The target is the pyrroloquinoline quinone biosynthesis peptide chaperone PqqD from Actinomycetes, or possibly one domain of it.

Target sequence: MERPVLGRGVRLIYDKTRQTHVVLHPEGVLVPNRTAVSVLELCDGVTTVPGIAEALGATYAGVREEEVGAVLARLAENGVVRWT

Starting nanobody, numbered sequentially along the chain: QVQLQESGGGLVQAGGSLRLSCAASGTILRLPIVGWYRQAPGKERELVAGIYPSGVIRYADSVKSRFTISRDNAKNTVYLQMNSLKPEDTAVYYCAAKEDVSSRRIYWGQGTQVTVSS

This is the structural model for those sequences.
């Protein structure tokens, strides 16, 4: 059962001054798209991939678990998330 | 440092409505994750509703469709509109905030009592 959490040294913050989300990574700063932000906010190490899809589905139409999984896989490839 | 102040609690008859407010102050350069929790006598504190910086919202199943969480970023205030209140909604309601999903620090308000009479 996959439960994503932010990678070590990774932070997702909303910068009120810039009015945008940024991912702080040990190797640099990334500006994620809206989909990635929504997924990352739920990467608390407790919520499963199906649970993330369910939570997003309460807010957004057309959320598919397979899309969430694909976003998480790409984020994991880049060290932004890891699996617990 | 973030400080949270709840307001809007009180005594209401079953079927009634209340609106809780959670005003945030202090050093708040980041838009936090904010949640409403409640604790009834003899029970564990439980999540009622949460709102994330992106606008994602979560609700406990027991309050879904009756409660609505919202945020006014200009006022640094999060609201919980509680409709169709039931005696089992009686609890102390707490506002809580985390700066981001990775934060271990949770800021808690003092709580506001909600009492729903039959």
């Amino acid at each position: 059962m996959e439960r994503p959490v932010l990678g070590r040294g990774v932070r997702l913050i909303y910068d009120k001054t810039r009015q945008t989300h940024v991912v702080l990574h040990p190797e640099g700063v990334l500006v994620p798209n809206r989909t990635a932000v929504s997924v990352l906010e739920l990467c608390d190490g407790v919520t499963t991939v199906p649970g993330i899809a369910e939570a997003l589905g309460a807010t957004y139409a057309g959320v598919r678990e397979e899309e969430v999984g694909a976003v998480l896989a790409r984020l994991a490839e880049n060290g932004v998330v890891r699996w617990t | 440092q973030v400080q949270l102040q709840e307001s809007g609690g009180g005594l209401v008859q079953a079927g009634g409505s209340l609106r809780l407010s959670c005003a945030a102050s202090g050093t708040i350069l980041r838009l936090p994750i904010v949640g409403w929790y409640r604790q009834a006598p003899g029970k564990e504190r439980e999540l009622v509703a949460g709102i994330y910086p992106s606008g994602v919202i979560r609700y406990a199943d027991s309050v879904k469709s009756r409660f609505t969480i919202s945020r006014d970023n200009a006022k640094n205030t999060v609201y919980l509109q509680m409709n169709s209140l039931k005696p089992e909604d009686t609890a102390v309601y707490y506002c809580a905030a985390k700066e981001d999903v990775s934060s271990r620090r949770i800021y808690w308000g003092q709580g506001t009592q909600v009492t729903v009479s039959s």

All structures and outcomes described here come from computation, and no affinity has been measured.

The first mutant carries S54Y in CDR2 of the binder, where Ser54 hydrogen bonds to Glu41 of a target helix through both backbone and side chain. The substitution is predicted to weaken binding greatly. The mutant cannot be placed reliably on the target, possibly because a large ring does not fit where a short hydroxyl side chain meets the carboxylate.

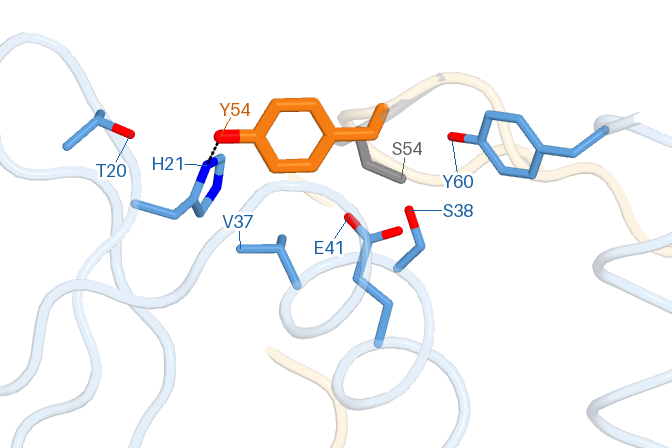
S54Y beside target Val37, Ser38, Glu41 and Tyr60, with the old side chain in gray, the new one in orange and target residues in blue. Only one of the repeated predictions is pictured each time, with dashes for its possible hydrogen bonds; a bond that most other predictions lack is treated as absent in the text.

In CDR3, D100V replaces an aspartate that forms a salt bridge with Arg11 on a target strand. The result is a large predicted loss, and no dependable binding mode emerges. Valine cannot pair with the arginine's positive charge, which suggests that the salt bridge helps to anchor this loop.

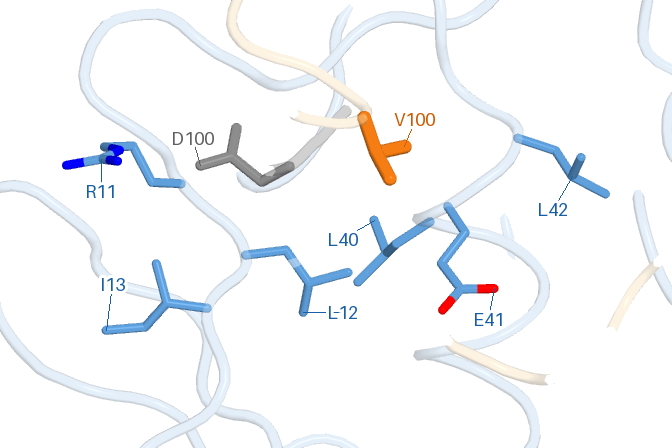
D100V with nearby target residues, including Arg11, Leu12 and Ile13.

P53E alters a CDR2 proline that only grazes the target's Tyr14, His21 and Glu41. This mutant is predicted to weaken binding. Glu53 lies against His21 and hydrogen bonds to it, with a backbone hydrogen bond to Glu41, while the binder's Arg30 moves from target Ile13 to Tyr14. The added contacts do not explain the loss; proline's restraint on the loop may be worth more, or an acid may be unwelcome so near Glu41.

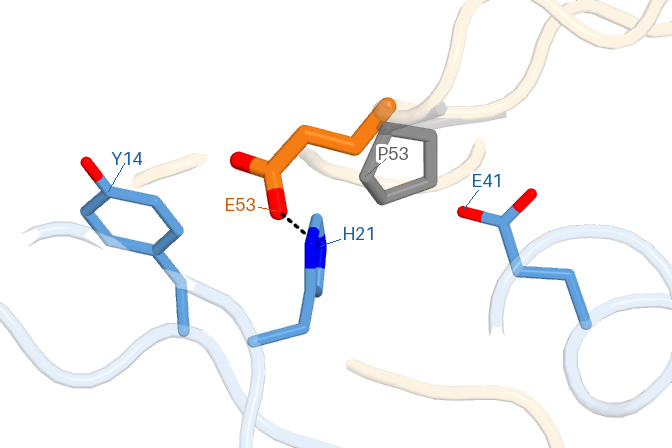
P53E with target Tyr14, His21 and Glu41.

The next mutant combines I28Q and Y52R. Ile28 in CDR1 brushes the target's Lys16, and Tyr52 in CDR2 rests against its Glu41 and Leu42. Together they bring a large predicted loss, leaving the complex without a well-defined arrangement. Removing the aromatic ring is a plausible cause, even though arginine might complement Glu41, but the two effects cannot be separated.

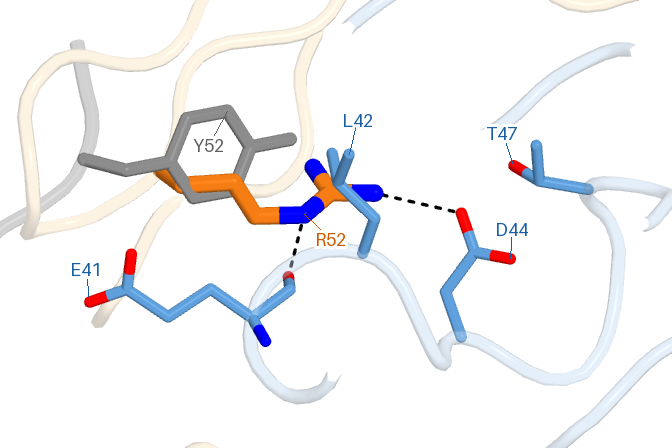
Y52R with target Glu41, Leu42, Asp44 and Thr47.

I28Y changes the same CDR1 isoleucine alone, at its glancing contact with target Lys16. Predicted binding is essentially unchanged, and the substitution is not kept. Tyr28 reaches Lys16 just as faintly, so this position probably lies too far out for extra bulk to help.

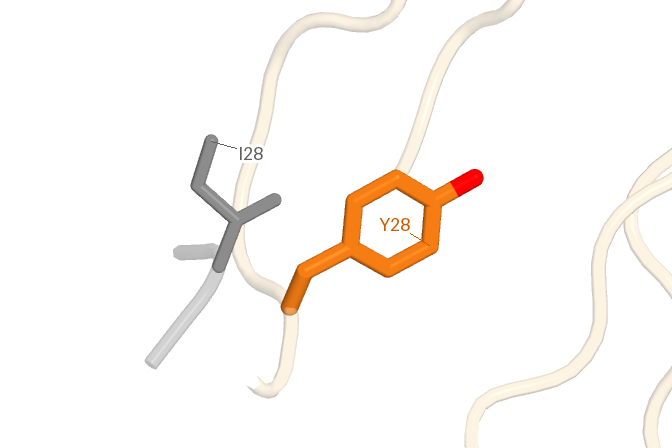
I28Y, with no target residue near enough to be drawn.

I57Y concerns a CDR2 residue whose backbone hydrogen bonds to the target's Thr59. The prediction shows no appreciable change, and the parent sequence stands. Tyr57 preserves that bond, lies against Ala58 and Thr59, and adds a hydrogen bond to the Ala58 backbone. These additions earn nothing evident, perhaps because the useful interaction here belongs to the main chain.

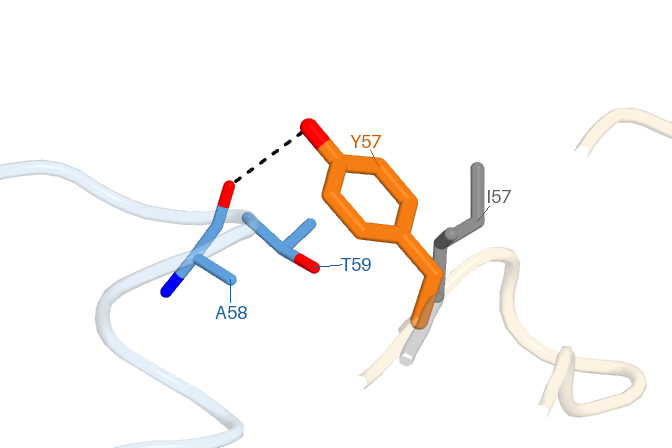
I57Y with target Ala58 and Thr59.

L29Q and G55N are introduced together. Leu29 in CDR1 lightly touches target Tyr14 and Lys16, while Gly55 in CDR2 skims Thr59. The pair is predicted to weaken binding severely, and the mutant's position on the target is uncertain. Such faint original contacts do not account for this. Either residue could support the shape of its loop, leucine by packing or glycine by permitting a tight turn.

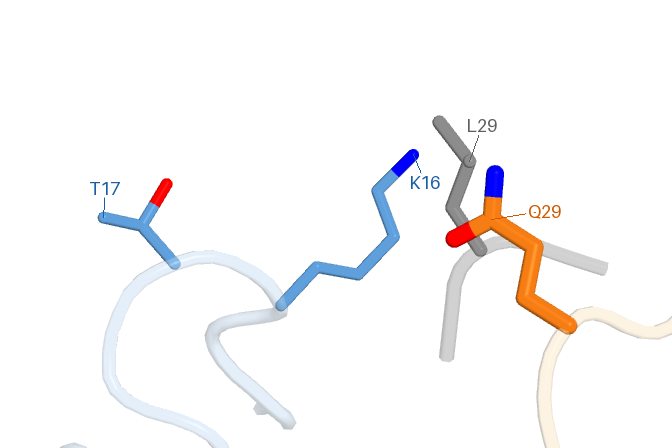
L29Q with target Lys16 and Thr17.

With L31Y, a CDR1 leucine that sits against the target's Tyr14 becomes aromatic. A predicted loss follows. Tyr31 makes no persistent contact with the target, so the likely cost is the packing on Tyr14, which the larger, stiffer side chain seems unable to reproduce.

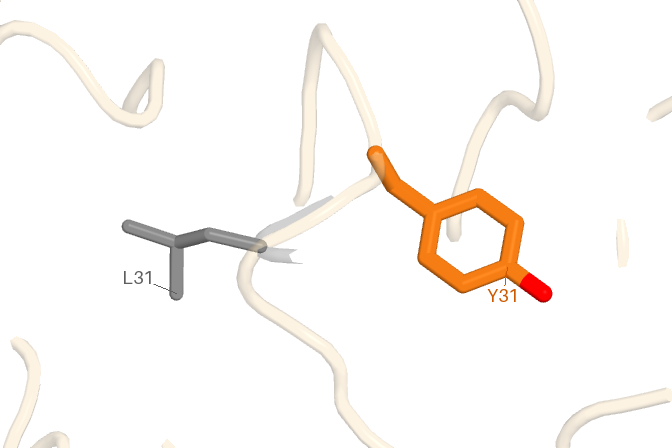
L31Y, with the old binder overlaid on the new pose and no target residue near enough to be drawn.

R30S shortens a CDR1 arginine that leans on target Ile13 and lies close to the similarly charged Arg11. Predicted binding stays about level, so Arg30 remains. Ser30 only grazes Ile13 and Tyr14, and relief from charge repulsion may roughly offset the packing given up.

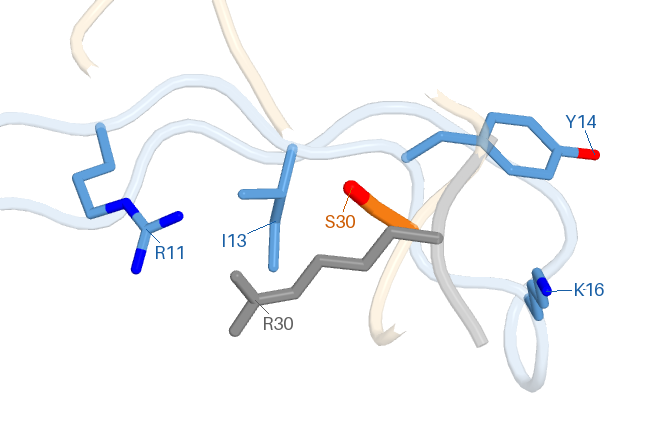
R30S with target Arg11, Ile13, Tyr14 and Lys16.

Y52E exchanges the CDR2 ring that covers target Glu41 and Leu42 for an acid. This is predicted to weaken binding sharply, and no trustworthy complex is obtained. Glutamate would offer Leu42 little hydrophobic surface and bring negative charge toward Glu41, and both effects probably count against it.

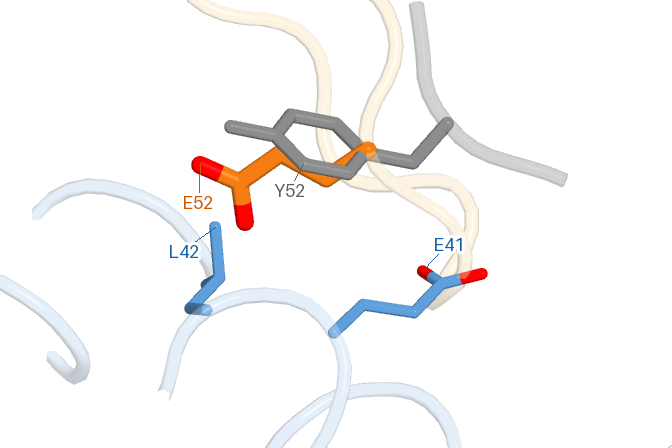
Y52E, with the mutant overlaid on the earlier design's pose, beside target Glu41 and Leu42.

Another mutant pairs I33T in CDR1 with R105E in CDR3, at positions where neither original residue contacts the target consistently. The predicted loss is large, with no convincing placement of the binder. Direct contacts offer no explanation. Weaker packing within the nanobody or the charge reversal could disturb the binding loops, but neither substitution is tested alone.

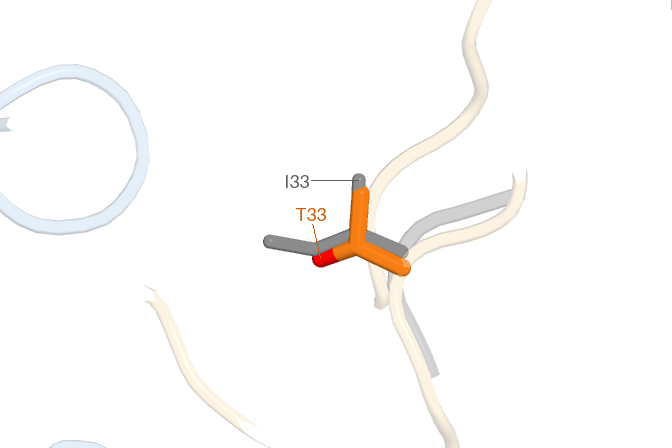
I33T, with no target residue close enough to appear.

Y52F removes just the hydroxyl from the binder tyrosine lying on Glu41 and Leu42. The outcome is a predicted loss. Phe52 retains both contacts, while the binder's Arg58 gains contact with target Leu42 and its Val101 loses contact with target Asp44. The ring thus appears to preserve the binding mode where glutamate does not, and the hydroxyl may refine the fit, although no specific hydrogen bond from it is evident.

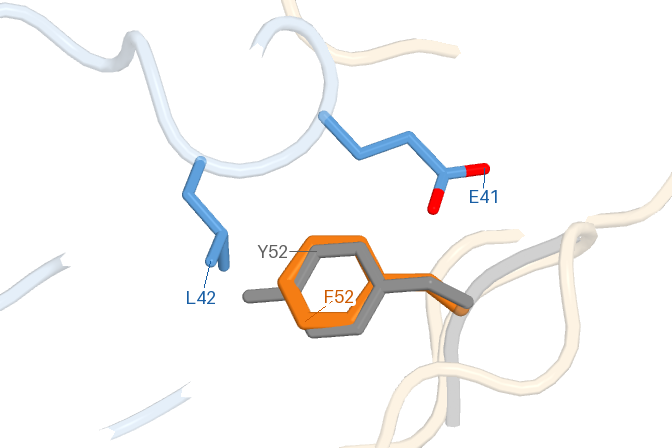
Y52F with target Glu41 and Leu42.

L31E places an acid at the CDR1 position where leucine meets the target's Tyr14. It is predicted to strengthen binding, and this mutant becomes the parent sequence. Unlike tyrosine at this position, Glu31 stays against Tyr14, and the binder's Arg30 shifts from Ile13 to Lys16. A flexible side chain may preserve the packing while its charge suits a target strand flanked by Arg11 and Lys16, though Glu31 shows no salt bridge.

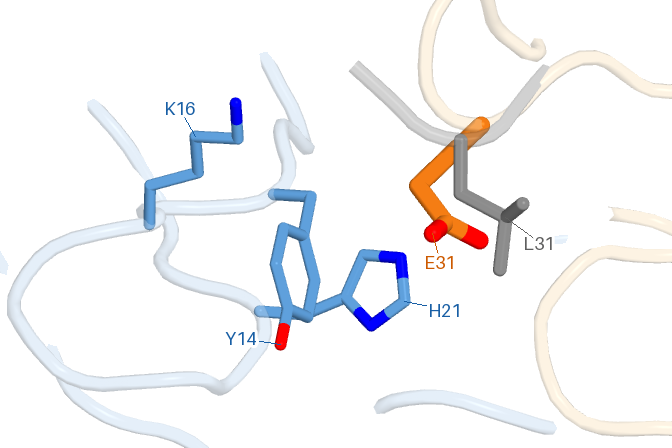
L31E with target Tyr14, Lys16 and His21.

On this new parent sequence, I57N is combined with E99Q. Ile57 makes the backbone hydrogen bond to target Thr59, and Glu99 in CDR3 has only a marginal contact with Arg11. The combination yields a predicted gain, and both substitutions join L31E in the parent sequence. Asn57 keeps the backbone bond, as tyrosine did, whereas Gln99 has no lasting target contact. The contacts leave the gain unexplained, and it cannot be assigned to either substitution.

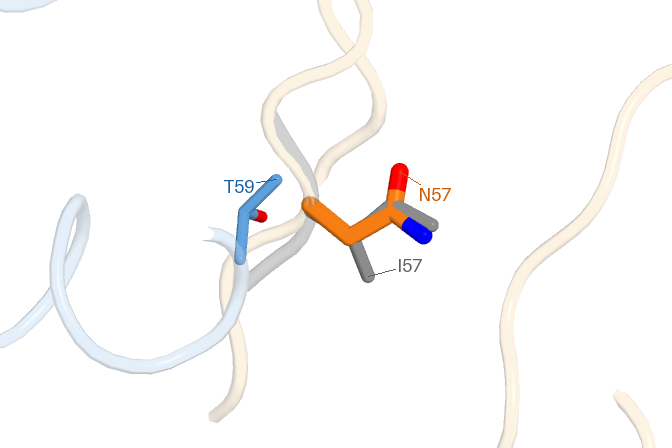
I57N with target Thr59.

S54G and S102T are then applied together. Ser54 supplies the hydrogen bonds to target Glu41, and Ser102 in CDR3 brushes Leu6 and Val10. The mutant is predicted to weaken binding greatly and has no reliable docked arrangement. Glycine removes the hydroxyl and loosens the backbone, which would fit the sensitivity seen with S54Y, but the branched threonine at position 102 may also contribute.

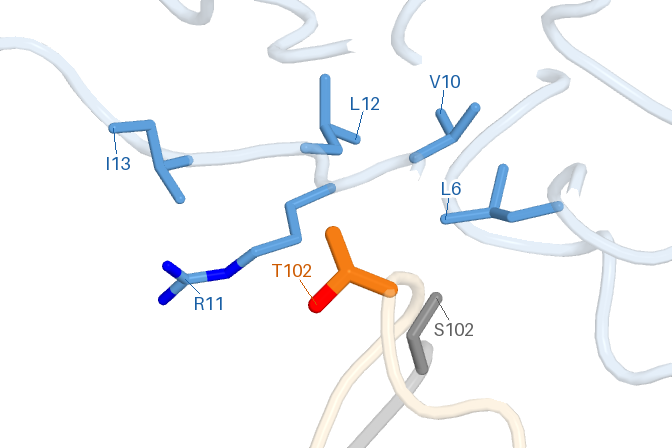
S102T with target Leu6, Val10, Arg11, Leu12 and Ile13.

A further mutant joins S54T, at the serine bonded to Glu41, with V101P, at a CDR3 valine nestled against target Leu6, Glu41, Cys43 and Asp44. Here the result is a predicted loss. Thr54 keeps the hydrogen bonds to Glu41, packs against Val37 and Glu41, and adds a backbone hydrogen bond to Tyr60. Pro101 retains the valine's partners, and the binder's Ser102 settles against Leu6. Since the contacts survive, strain from the extra methyl group or the proline ring is a possible cause, but neither is isolated.

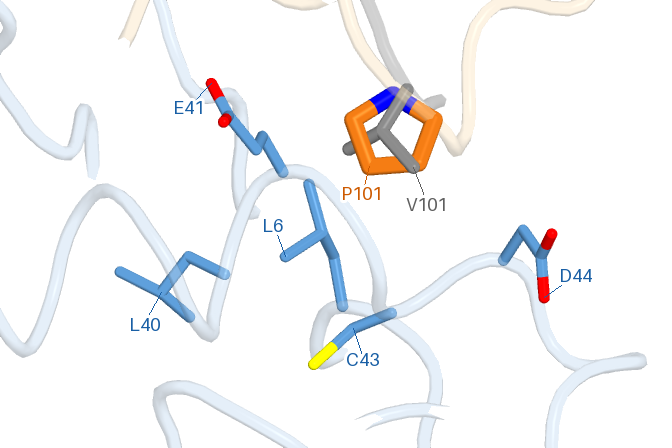
V101P with target Leu6, Leu40, Glu41, Cys43 and Asp44.

P53L replaces the CDR2 proline, which in the parent sequence lightly touches target His21 and Glu41. A large predicted loss results, and the binder's placement becomes uncertain. Because both an acidic and a hydrophobic replacement fare poorly, proline probably matters through its compact shape and its hold on the backbone between Tyr52 and Ser54.

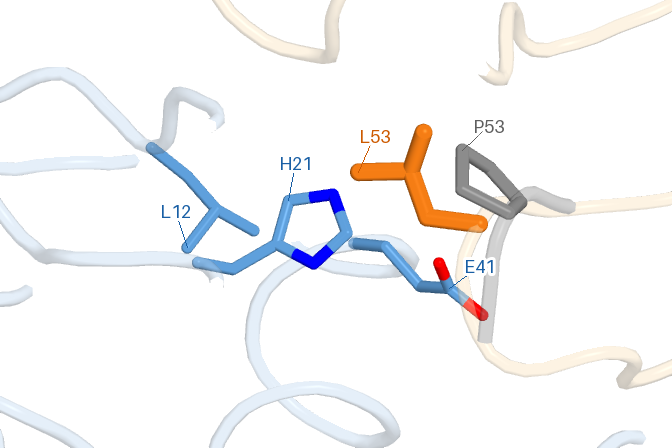
P53L with target Leu12, His21 and Glu41.

The best design overall carries L31E, I57N and E99Q. It shows a large predicted gain over the starting nanobody, although confidence in its modelled interface is only moderate.

Final sequence: QVQLQESGGGLVQAGGSLRLSCAASGTILREPIVGWYRQAPGKERELVAGIYPSGVNRYADSVKSRFTISRDNAKNTVYLQMNSLKPEDTAVYYCAAKQDVSSRRIYWGQGTQVTVSS

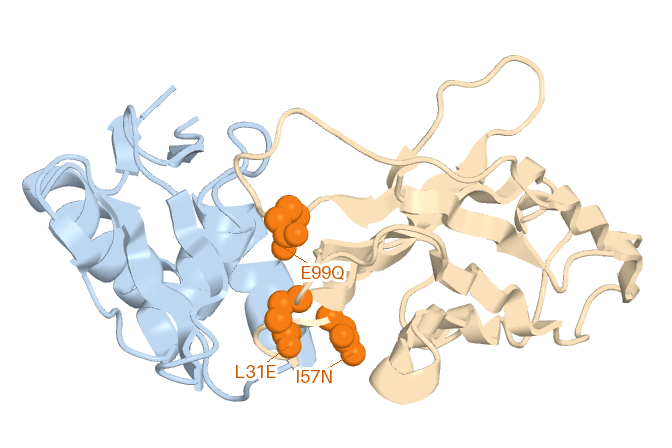
The whole final complex, with the target in pale blue, the binder in pale orange and side chains that differ from the start as orange spheres.

The predictions favor a binder that holds the target's helical surface around Glu41 with CDR2 and its Arg11 with CDR3. In the binder, this calls for tyrosine at position 52 over Glu41 and Leu42, proline at 53, a small hydroxyl side chain at 54, preferably serine, and an acid at 100 for the salt bridge. Val101 provides compact packing against target Leu6, Glu41, Cys43 and Asp44. Position 31 does best with a flexible acid that stays on target Tyr14, while position 57 accepts varied side chains as its backbone bonds to Thr59.

The final model also has binder Val56 against target Leu56 and Tyr60, binder Arg58 against Ala55 and hydrogen bonded to Thr47, and framework Lys64 in a salt bridge with target Glu54, although none of these positions is varied. Like charges remain close between binder Arg30 and target Lys16, and between binder Asp61 and target Glu54.

The predictions disfavor large rings at binder positions 31 and 54, an acid at 52, replacement of Pro53 and loss of the charge at 100. They also argue for caution with loop residues that scarcely meet the target, and against assuming that additional contacts make a better design.